Our target was the Ig-like V-type domain of human SLAM family member 6: GESVTLPLEFPAGEKVNFITWLFNETSLAFIVPHETKSPEIHVTNPKQGKRLNFTQSYSLQLSNLKMEDTGSYRAQISTKTSAKLS

We started from this antibody Fv, with its heavy and light chains each numbered sequentially: VH: EVQLVESGGGLVKPGGSLRLSCAASGFTFSKYNMHWVRQTPEKRLEWVATIDNEDGDTYFPDSVKGRFTISRDNAKNSLYLQMNSLRAEDTAVYYCARNFRIGDVLILGLMDVWGQGTTVTVSS VL: DIVMTQTPLSLSVTPGQPASISCKSSQRLLDSNPVYFLNWYLQKPGQSPQLLIYYISIRASGVPDRFSGSGSGTDFTLKISRVEAEDVGVYYCMQSSWTSSTFGGGTKVEIK

A model of the two together, with the target as the first chain:
Amino acid sequence: GESVTLPLEFPAGEKVNFITWLFNETSLAFIVPHETKSPEIHVTNPKQGKRLNFTQSYSLQLSNLKMEDTGSYRAQISTKTSAKLS
Amino acid sequence: EVQLVESGGGLVKPGGSLRLSCAASGFTFSKYNMHWVRQTPEKRLEWVATIDNEDGDTYFPDSVKGRFTISRDNAKNSLYLQMNSLRAEDTAVYYCARNFRIGDVLILGLMDVWGQGTTVTVSS
Amino acid sequence: DIVMTQTPLSLSVTPGQPASISCKSSQRLLDSNPVYFLNWYLQKPGQSPQLLIYYISIRASGVPDRFSGSGSGTDFTLKISRVEAEDVGVYYCMQSSWTSSTFGGGTKVEIK
């Protein structure tokens, strides 16, 4: 089946704390990156989770696309600076 | 074993002051944000203070802002809460708590290790 | 400030039966900017609170798989598939950010 890669762009010069991916405002994944070790990746959506993968830059890959996959996809990148602006 | 031990609780009159201490052991204290959380007699949990491990920024809810200050001494593995202008509603068990950490990343204001608590009673 | 409302206030459960606890926030979590996490704590009798679940559904280390969390937006749920005697205590939901945290009012779970 078809697959898609949804890209992720990191903010310049800031350490990334964690990344969340959302589908229609519902959580897909929680990711804690590592510079030298395997990242900690938690897939939080059972329906799409079996078809999810992530690139080394944590872009989302979804395989075997279905009509029910149509919707809004959003990544949130948390840094210390972004967390403090609340 | 990771341990947090609070001390300094007691009975104090309204308008008074009290200083709480928290001694940390079993982990690298300087790598963690630290928090104070209190539990009222009604068993409600209320976050009261946070101190950042790197820049020392502090955060407080409106209920205690301007009356409480939080500090740390990394050389002594110690966390402190200075409570001024105490009110009856400040009566609670006060816990110190360590921020949850995955790898090198502190996860928001999540708290994984809590002390046993120290009791503060503010009463006429 | 974000208000976290838990229901019910207490549950009395026959051992081996399921339990379900609801937590509602006054604002949307997860899809906000900045992000607010929804988490669950358990305070067993005579003990300090312990982290049970973070980020909706991720179990903390050592937490049995009979505990599960779910939810989105403003509505979140903790489920215990089969309550055991060691599960008694007060359960608190909690929203967290770098600069603030708010706990729900608590749900007492006891064995009947």

Every statement about binding is a prediction from a modeled interface, with structures and outcomes computed rather than measured.

## Candidate 1

We began with light p.Trp98Leu, in CDR-L3, which was expected to leave affinity about the same. Tryptophan had rested against target Ala83, and leucine reached both Ala83 and Lys84. A smaller hydrophobic side chain apparently sufficed, but offered no advantage, so the starting sequence remained our working design.

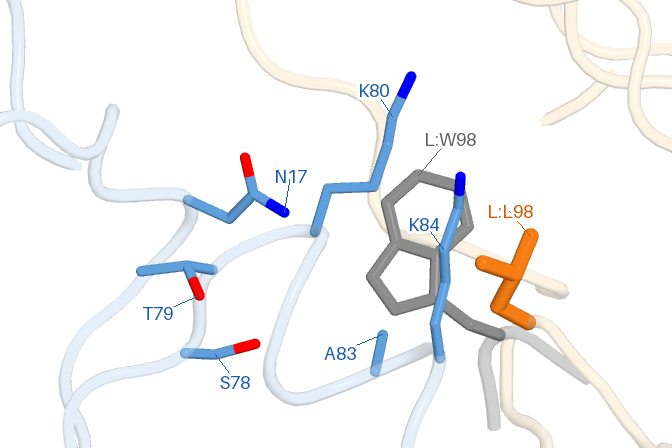
Light p.Trp98Leu near target Ala83 and Lys84, with the old side chain gray, the new one orange and target residues blue. In every panel, a dashed line is a polar contact in that particular model; the text counts only contacts that most of the models share.

## Candidate 2

Next came light p.Pro34Thr, in CDR-L1, and it was expected to reduce affinity. Both side chains touched target Ser86, so that contact did not explain the result. Proline restricts the backbone, and releasing it may have shifted the fit: over in CDR-H3, heavy Ile102 lost target Glu40.

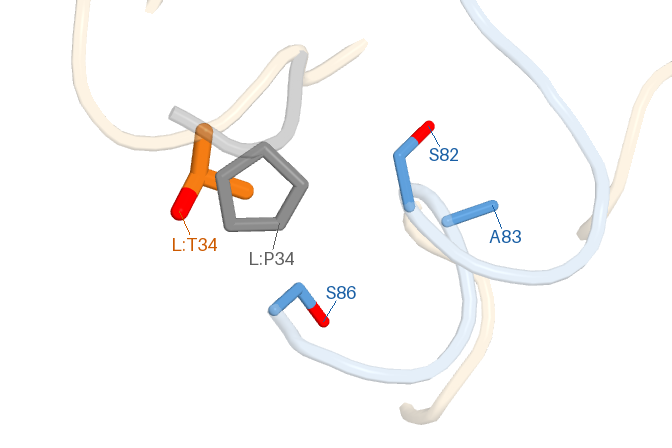
Light p.Pro34Thr beside target Ser82, Ala83 and Ser86.

## Candidate 3

What about light p.Pro34Ile at the same position? Predicted affinity was essentially unchanged. Isoleucine kept target Ser86 and added Leu85, while hydrogen bonds nearby were rearranged. So proline was dispensable, and perhaps a nonpolar side chain made up for its loss better than threonine had. We kept the working design.

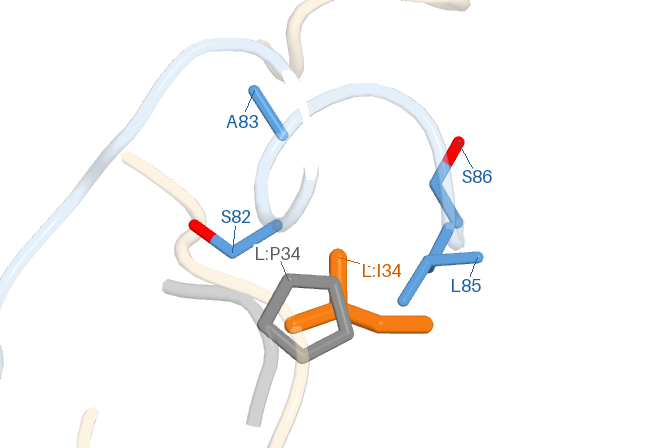
Light p.Pro34Ile with target Leu85 and Ser86.

## Candidate 4

Still in CDR-L1, light p.Leu30Tyr was expected to lower affinity. Leucine had only grazed target Leu22 and Gln76. Tyrosine lay against target Leu22, Glu25 and Thr26 and made new hydrogen bonds, but neighboring light Asp31 lost its backbone hydrogen bond to target Arg74. Making room for the ring may have cost more than it returned.

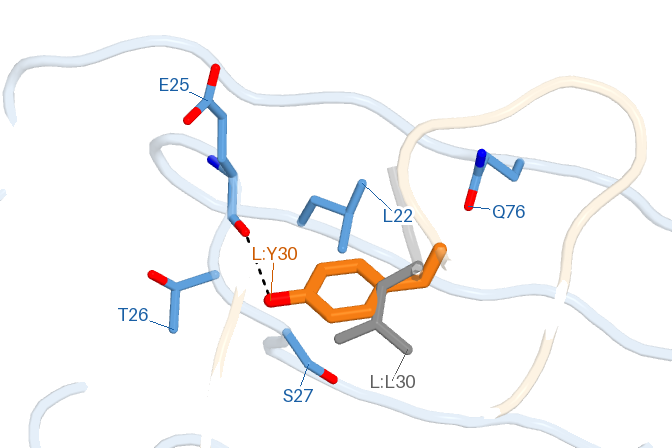
Light p.Leu30Tyr among target Leu22, Glu25, Thr26 and Gln76.

## Candidate 5

In CDR-H3, heavy p.Ile102Arg made no appreciable difference to expected affinity. Isoleucine had packed against target Val32 and Glu40, whereas arginine formed a salt bridge with Glu40. That looked like an even trade of packing for charge pairing, and the replacement was not kept.

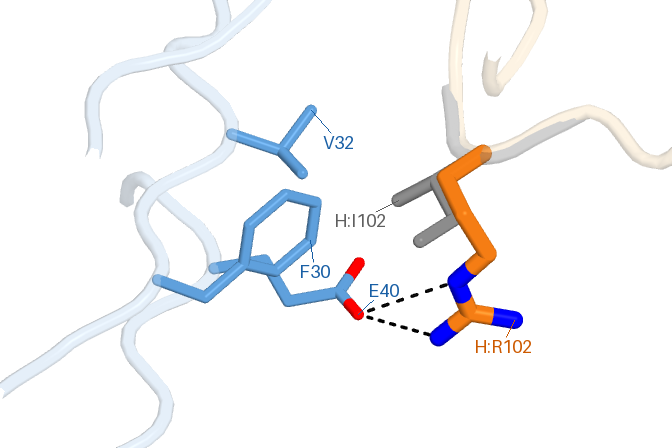
Heavy p.Ile102Arg facing target Phe30, Val32 and Glu40.

## Candidate 6

Here heavy p.Asp57Glu, in CDR-H2, came with light p.Tyr36Asn, in CDR-L1, and together they were expected to reduce affinity. The longer acid preserved the salt bridge to target Lys84, and light position 36 had no stable target contact either way. The cost may have been indirect, since light Asp31 and Ser32 lost their backbone hydrogen bonds to target Arg74 and Gln76.

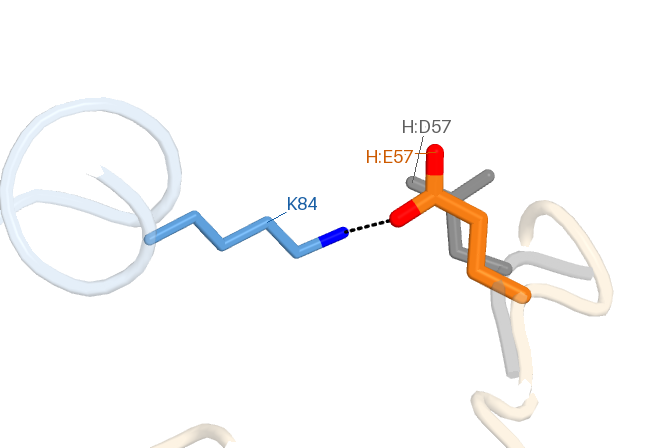
Heavy p.Asp57Glu next to target Lys84.

## Candidate 7

Pairing heavy p.Val105Leu with light p.Ile58Tyr was expected to reduce affinity sharply. The valine, in CDR-H3, had touched target Asn17 and Val32, and the isoleucine, in CDR-L2, had touched target Phe30 and His42. Afterward the antibody could not be placed reliably. Both side chains grew, so crowding was plausible, but we could not single out either.

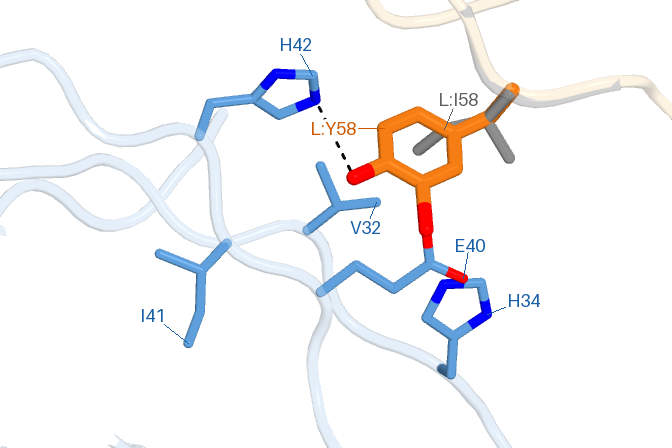
Light p.Ile58Tyr near target Val32, Glu40 and His42, with the old binder laid onto the new pose.

## Candidate 8

With heavy p.Asp57Tyr and light p.Ile58Ser, predicted affinity fell steeply. No trustworthy binding arrangement emerged, so we could reason only from what had been removed: an acid paired with target Lys84, and a hydrophobic side chain against target Phe30 and His42. Either loss could have mattered.

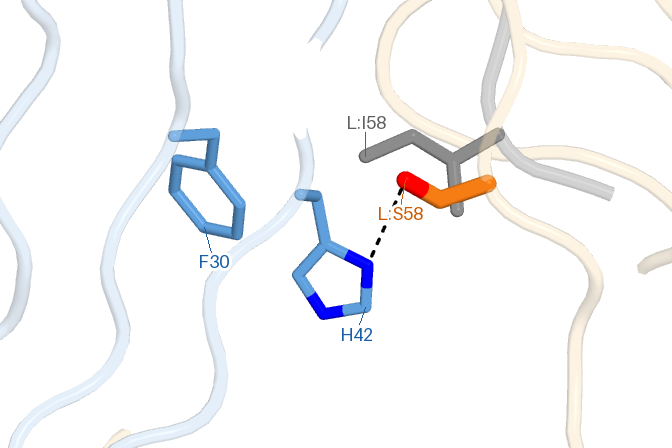
Light p.Ile58Ser alongside target Phe30 and His42.

## Candidate 9

Heavy p.Gly103Leu and heavy p.Val105Gln, both in CDR-H3, were expected to enhance affinity. Glycine had scarcely reached target His34, while leucine spread across Val32, His34, Pro39 and Glu40. Glutamine kept valine's contacts and added a hydrogen bond to target Asn17. Between them, heavy Asp104 gained one to target His34.

The pair seemed to fill unused space while satisfying polar partners, though we could not divide the credit. Both replacements entered the working design.

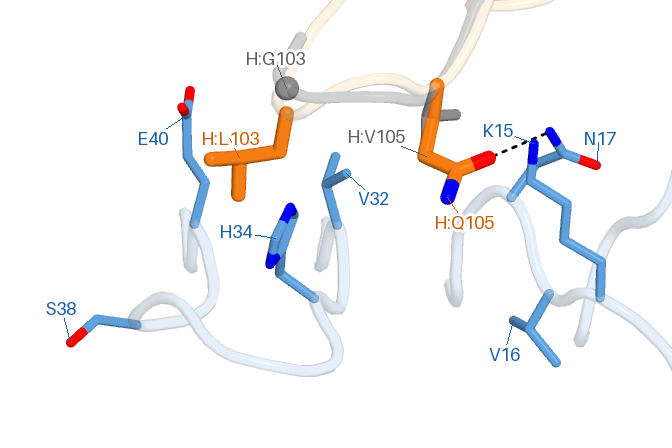
Heavy p.Gly103Leu and p.Val105Gln with target Asn17, Val32, His34 and Glu40.

## Candidate 10

On that background, light p.Ile56Ser, in CDR-L2, was expected to enhance affinity slightly. Isoleucine had just brushed target Ser27, and serine made no lasting contact. Light Tyr55 even lost its hydrogen bond to target Ser27, so the contacts did not explain the gain. We carried the serine forward.

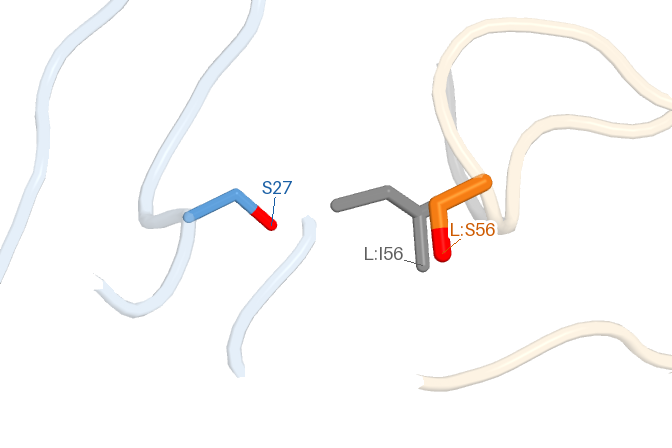
Light p.Ile56Ser near target Ser27.

## Candidate 11

For heavy p.Gln105Thr with light p.Asp31Asn, the prediction was a large reduction in affinity. Glutamine had hydrogen-bonded to target Asn17, while aspartate had touched target Leu22 and Glu25 and made a backbone hydrogen bond to Arg74. You might have thought removing a negative charge beside a glutamate would help, but the resulting complex was too uncertain to interpret.

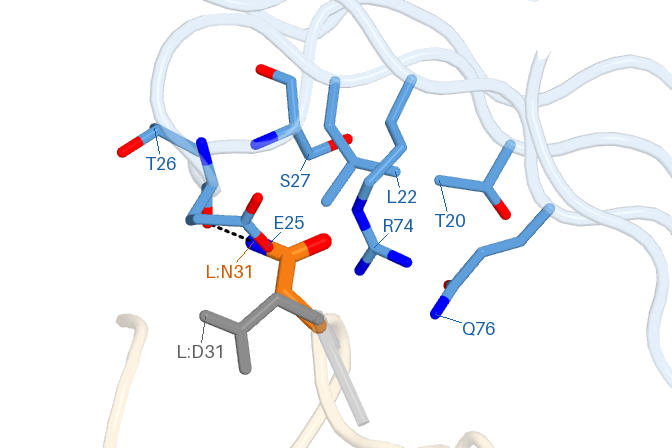
Light p.Asp31Asn among target Leu22, Glu25 and Arg74.

## Candidate 12

Heavy p.Leu103Gly, combined with light p.Asp31Ser, was expected to weaken affinity. Serine retained target Glu25 and the backbone bond to Arg74, though it lost Leu22. Glycine surrendered leucine's whole patch, apart from a faint touch on target His34. That seemed the likelier cost, although this pair could not establish it.

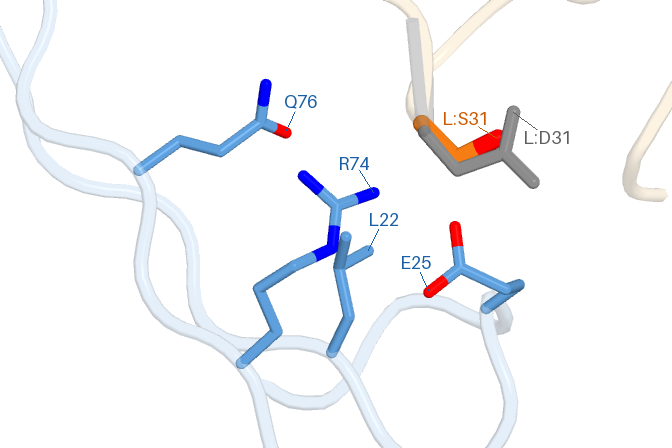
Light p.Asp31Ser beside target Leu22, Glu25 and Arg74.

## Candidate 13

Heavy p.Leu103Gly then appeared with heavy p.Gln105Thr, and expected affinity dropped. The leucine packing vanished again, and threonine stayed against target Asn17 and Val32 without glutamine's hydrogen bond. Heavy Ile107 and light Tyr54 also let go of target Phe30. Shortening these side chains may have loosened the surrounding interface.

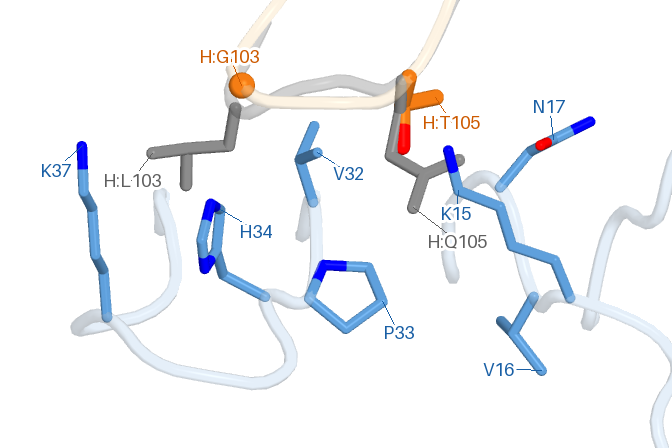
Heavy p.Gln105Thr and p.Leu103Gly near target Asn17, Val32 and His34.

## Candidate 14

Together, heavy p.Ile102His and light p.Pro34Gln were expected to reduce affinity greatly. Isoleucine had leaned on target Val32 and Glu40, and proline on target Ser86, but their successors had no dependable placement. Lost nonpolar packing was one possibility, though arginine's earlier tolerance at heavy position 102 argued against polarity alone being the problem there.

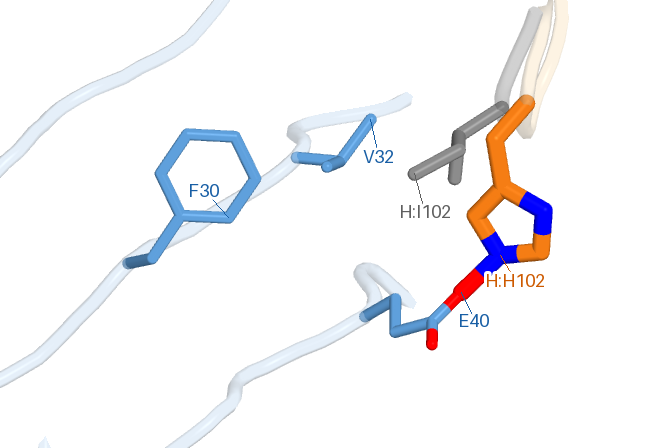
Heavy p.Ile102His with target Phe30, Val32 and Glu40.

## Candidate 15

We then saw light p.Tyr54Met, in the framework, with light p.Trp98Glu, a combination expected to reduce affinity. Methionine still met target Phe30. Tryptophan, by now, had been touching target Asn17, Thr79, Lys80 and Ala83 and hydrogen-bonding to Ser78 and the Thr79 backbone. Glutamate held none of these, and the antibody sat differently. Even near a lysine, charge was apparently no substitute for packing.

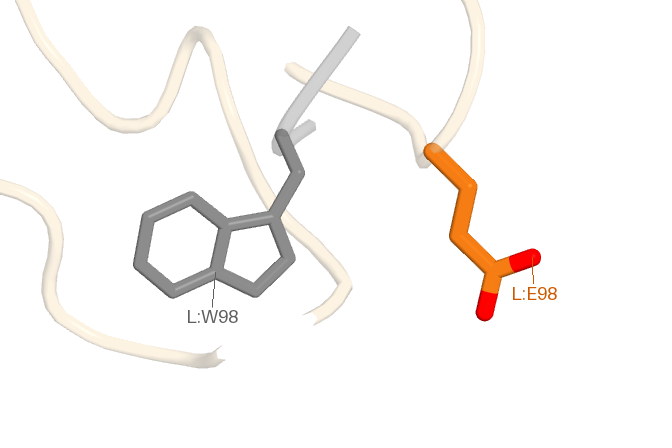
Light p.Trp98Glu, with the old binder laid onto the new pose and no target residue close enough to draw.

## Candidate 16

How did heavy p.Leu106Asn with light p.Val35Ile fare? Affinity was expected to hold steady. Leucine had only skimmed target Asn17 and Lys80, so asparagine's lack of contact probably cost little. Isoleucine kept target Gln76 and added Phe18, but heavy Gln105 and Ile107 lost packing. Gains and losses seemed to cancel, and neither replacement was retained.

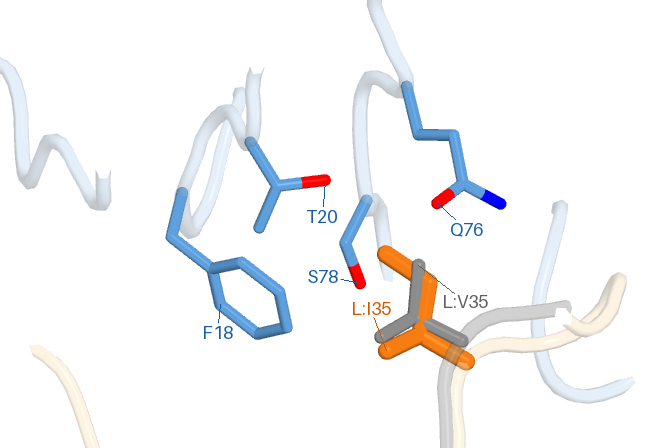
Light p.Val35Ile facing target Phe18 and Gln76.

## Candidate 17

Heavy p.Tyr59His, in CDR-H2, and heavy p.Gln105Phe lowered predicted affinity. Histidine lacked tyrosine's hydrogen bond to target Lys84, and phenylalanine reached target Phe18 but gave up the bond to Asn17. Heavy Asp52 and Asp57 also lost their salt bridges to target Lys80 and Lys84. The extra aromatic contact apparently could not repay those polar losses.

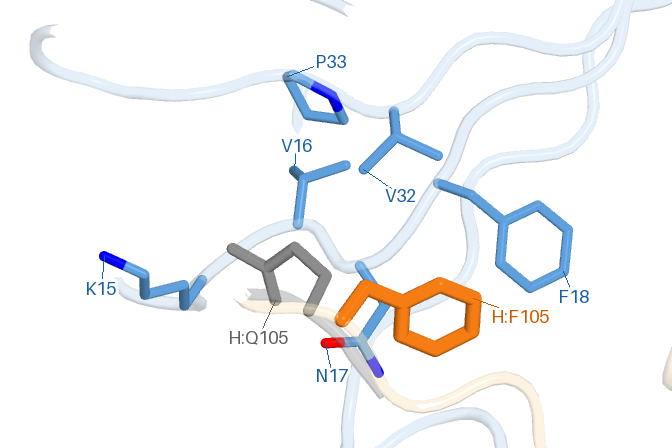
Heavy p.Gln105Phe among target Asn17, Phe18 and Val32.

## Candidate 18

Heavy p.Asp52Glu arrived with heavy p.Gln105Asn, and the pair was expected to enhance affinity slightly. Aspartate had paired with target Lys80, whereas the longer glutamate reached Lys84 too, with neighboring salt bridges reshuffling. Asparagine kept glutamine's packing and hydrogen-bonded to target Lys15 and the backbone of Val16 and Asn17. Either adjustment in length could have helped, and both joined the working design.

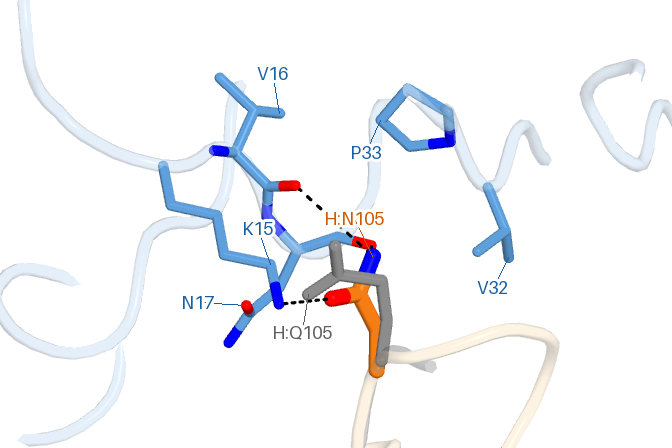
Heavy p.Gln105Asn beside target Lys15, Val16, Asn17 and Val32.

## Candidate 19

With heavy p.Asn105Val and heavy p.Ile107Tyr, affinity was expected to decline. Valine still touched target Asn17 and Val32, but its side chain could not make asparagine's hydrogen bonds. Tyrosine kept target Phe30 and picked up Phe18, which heavy Leu108 lost. We had seemingly given up polar contacts for a mere exchange of packing, and the working design stood.

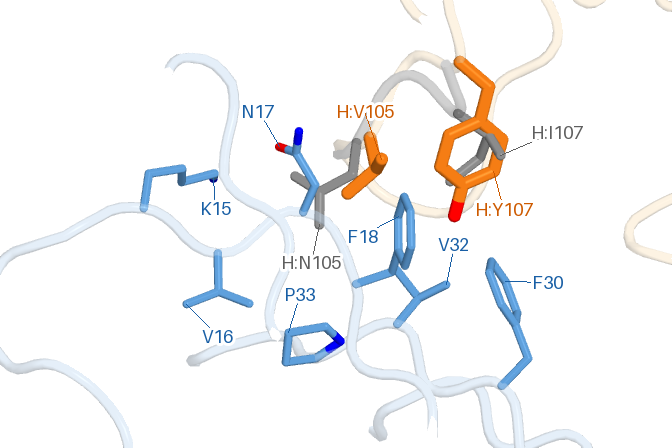
Heavy p.Asn105Val and p.Ile107Tyr with target Asn17, Phe18, Phe30 and Val32.

## What the predictions favored

The best design overall was candidate 18: VH: EVQLVESGGGLVKPGGSLRLSCAASGFTFSKYNMHWVRQTPEKRLEWVATIENEDGDTYFPDSVKGRFTISRDNAKNSLYLQMNSLRAEDTAVYYCARNFRILDNLILGLMDVWGQGTTVTVSS VL: DIVMTQTPLSLSVTPGQPASISCKSSQRLLDSNPVYFLNWYLQKPGQSPQLLIYYSSIRASGVPDRFSGSGSGTDFTLKISRVEAEDVGVYYCMQSSWTSSTFGGGTKVEIK

Relative to the start, it carried heavy p.Asp52Glu, p.Gly103Leu and p.Val105Asn, plus light p.Ile56Ser. Together these were expected to enhance affinity greatly, though the modeled interface was only moderately confident.

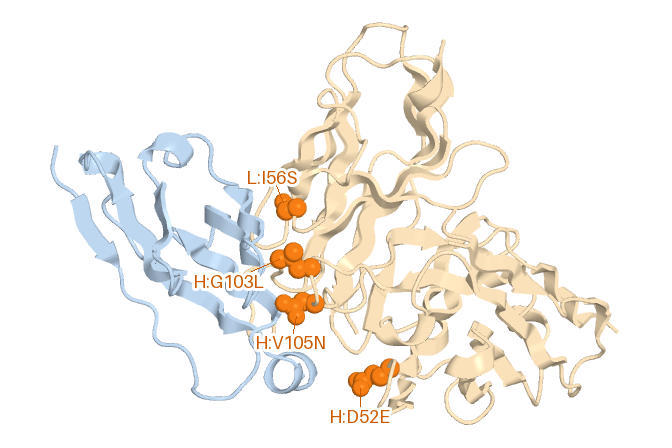
The whole final complex, with the target pale blue, the binder pale orange and side chains that differ from the start as orange spheres.

So what did this target want? In CDR-H3, the predictions favored hydrophobic bulk at heavy 103, against target Val32, His34 and Pro39, alongside an amide at heavy 105 that could hydrogen-bond around target Asn17. They favored acids at heavy 52, 55 and 57, facing target Lys80 and Lys84. The heavy-chain gains came in pairs, so individual contributions remained inferences.

Target Phe18 and Phe30 were covered by nonpolar and aromatic side chains, including heavy Ile107 and Leu108 and light Phe37, Tyr54, Tyr55 and Ile58. Light 34 and 98 tolerated other hydrophobic residues, while a small serine was slightly preferred at light 56.

The predictions argued against stripping away that packing, disturbing the backbone hydrogen bonds from light Asp31 and Ser32 to target Arg74 and Gln76, or adding aromatic rings at the expense of existing polar contacts.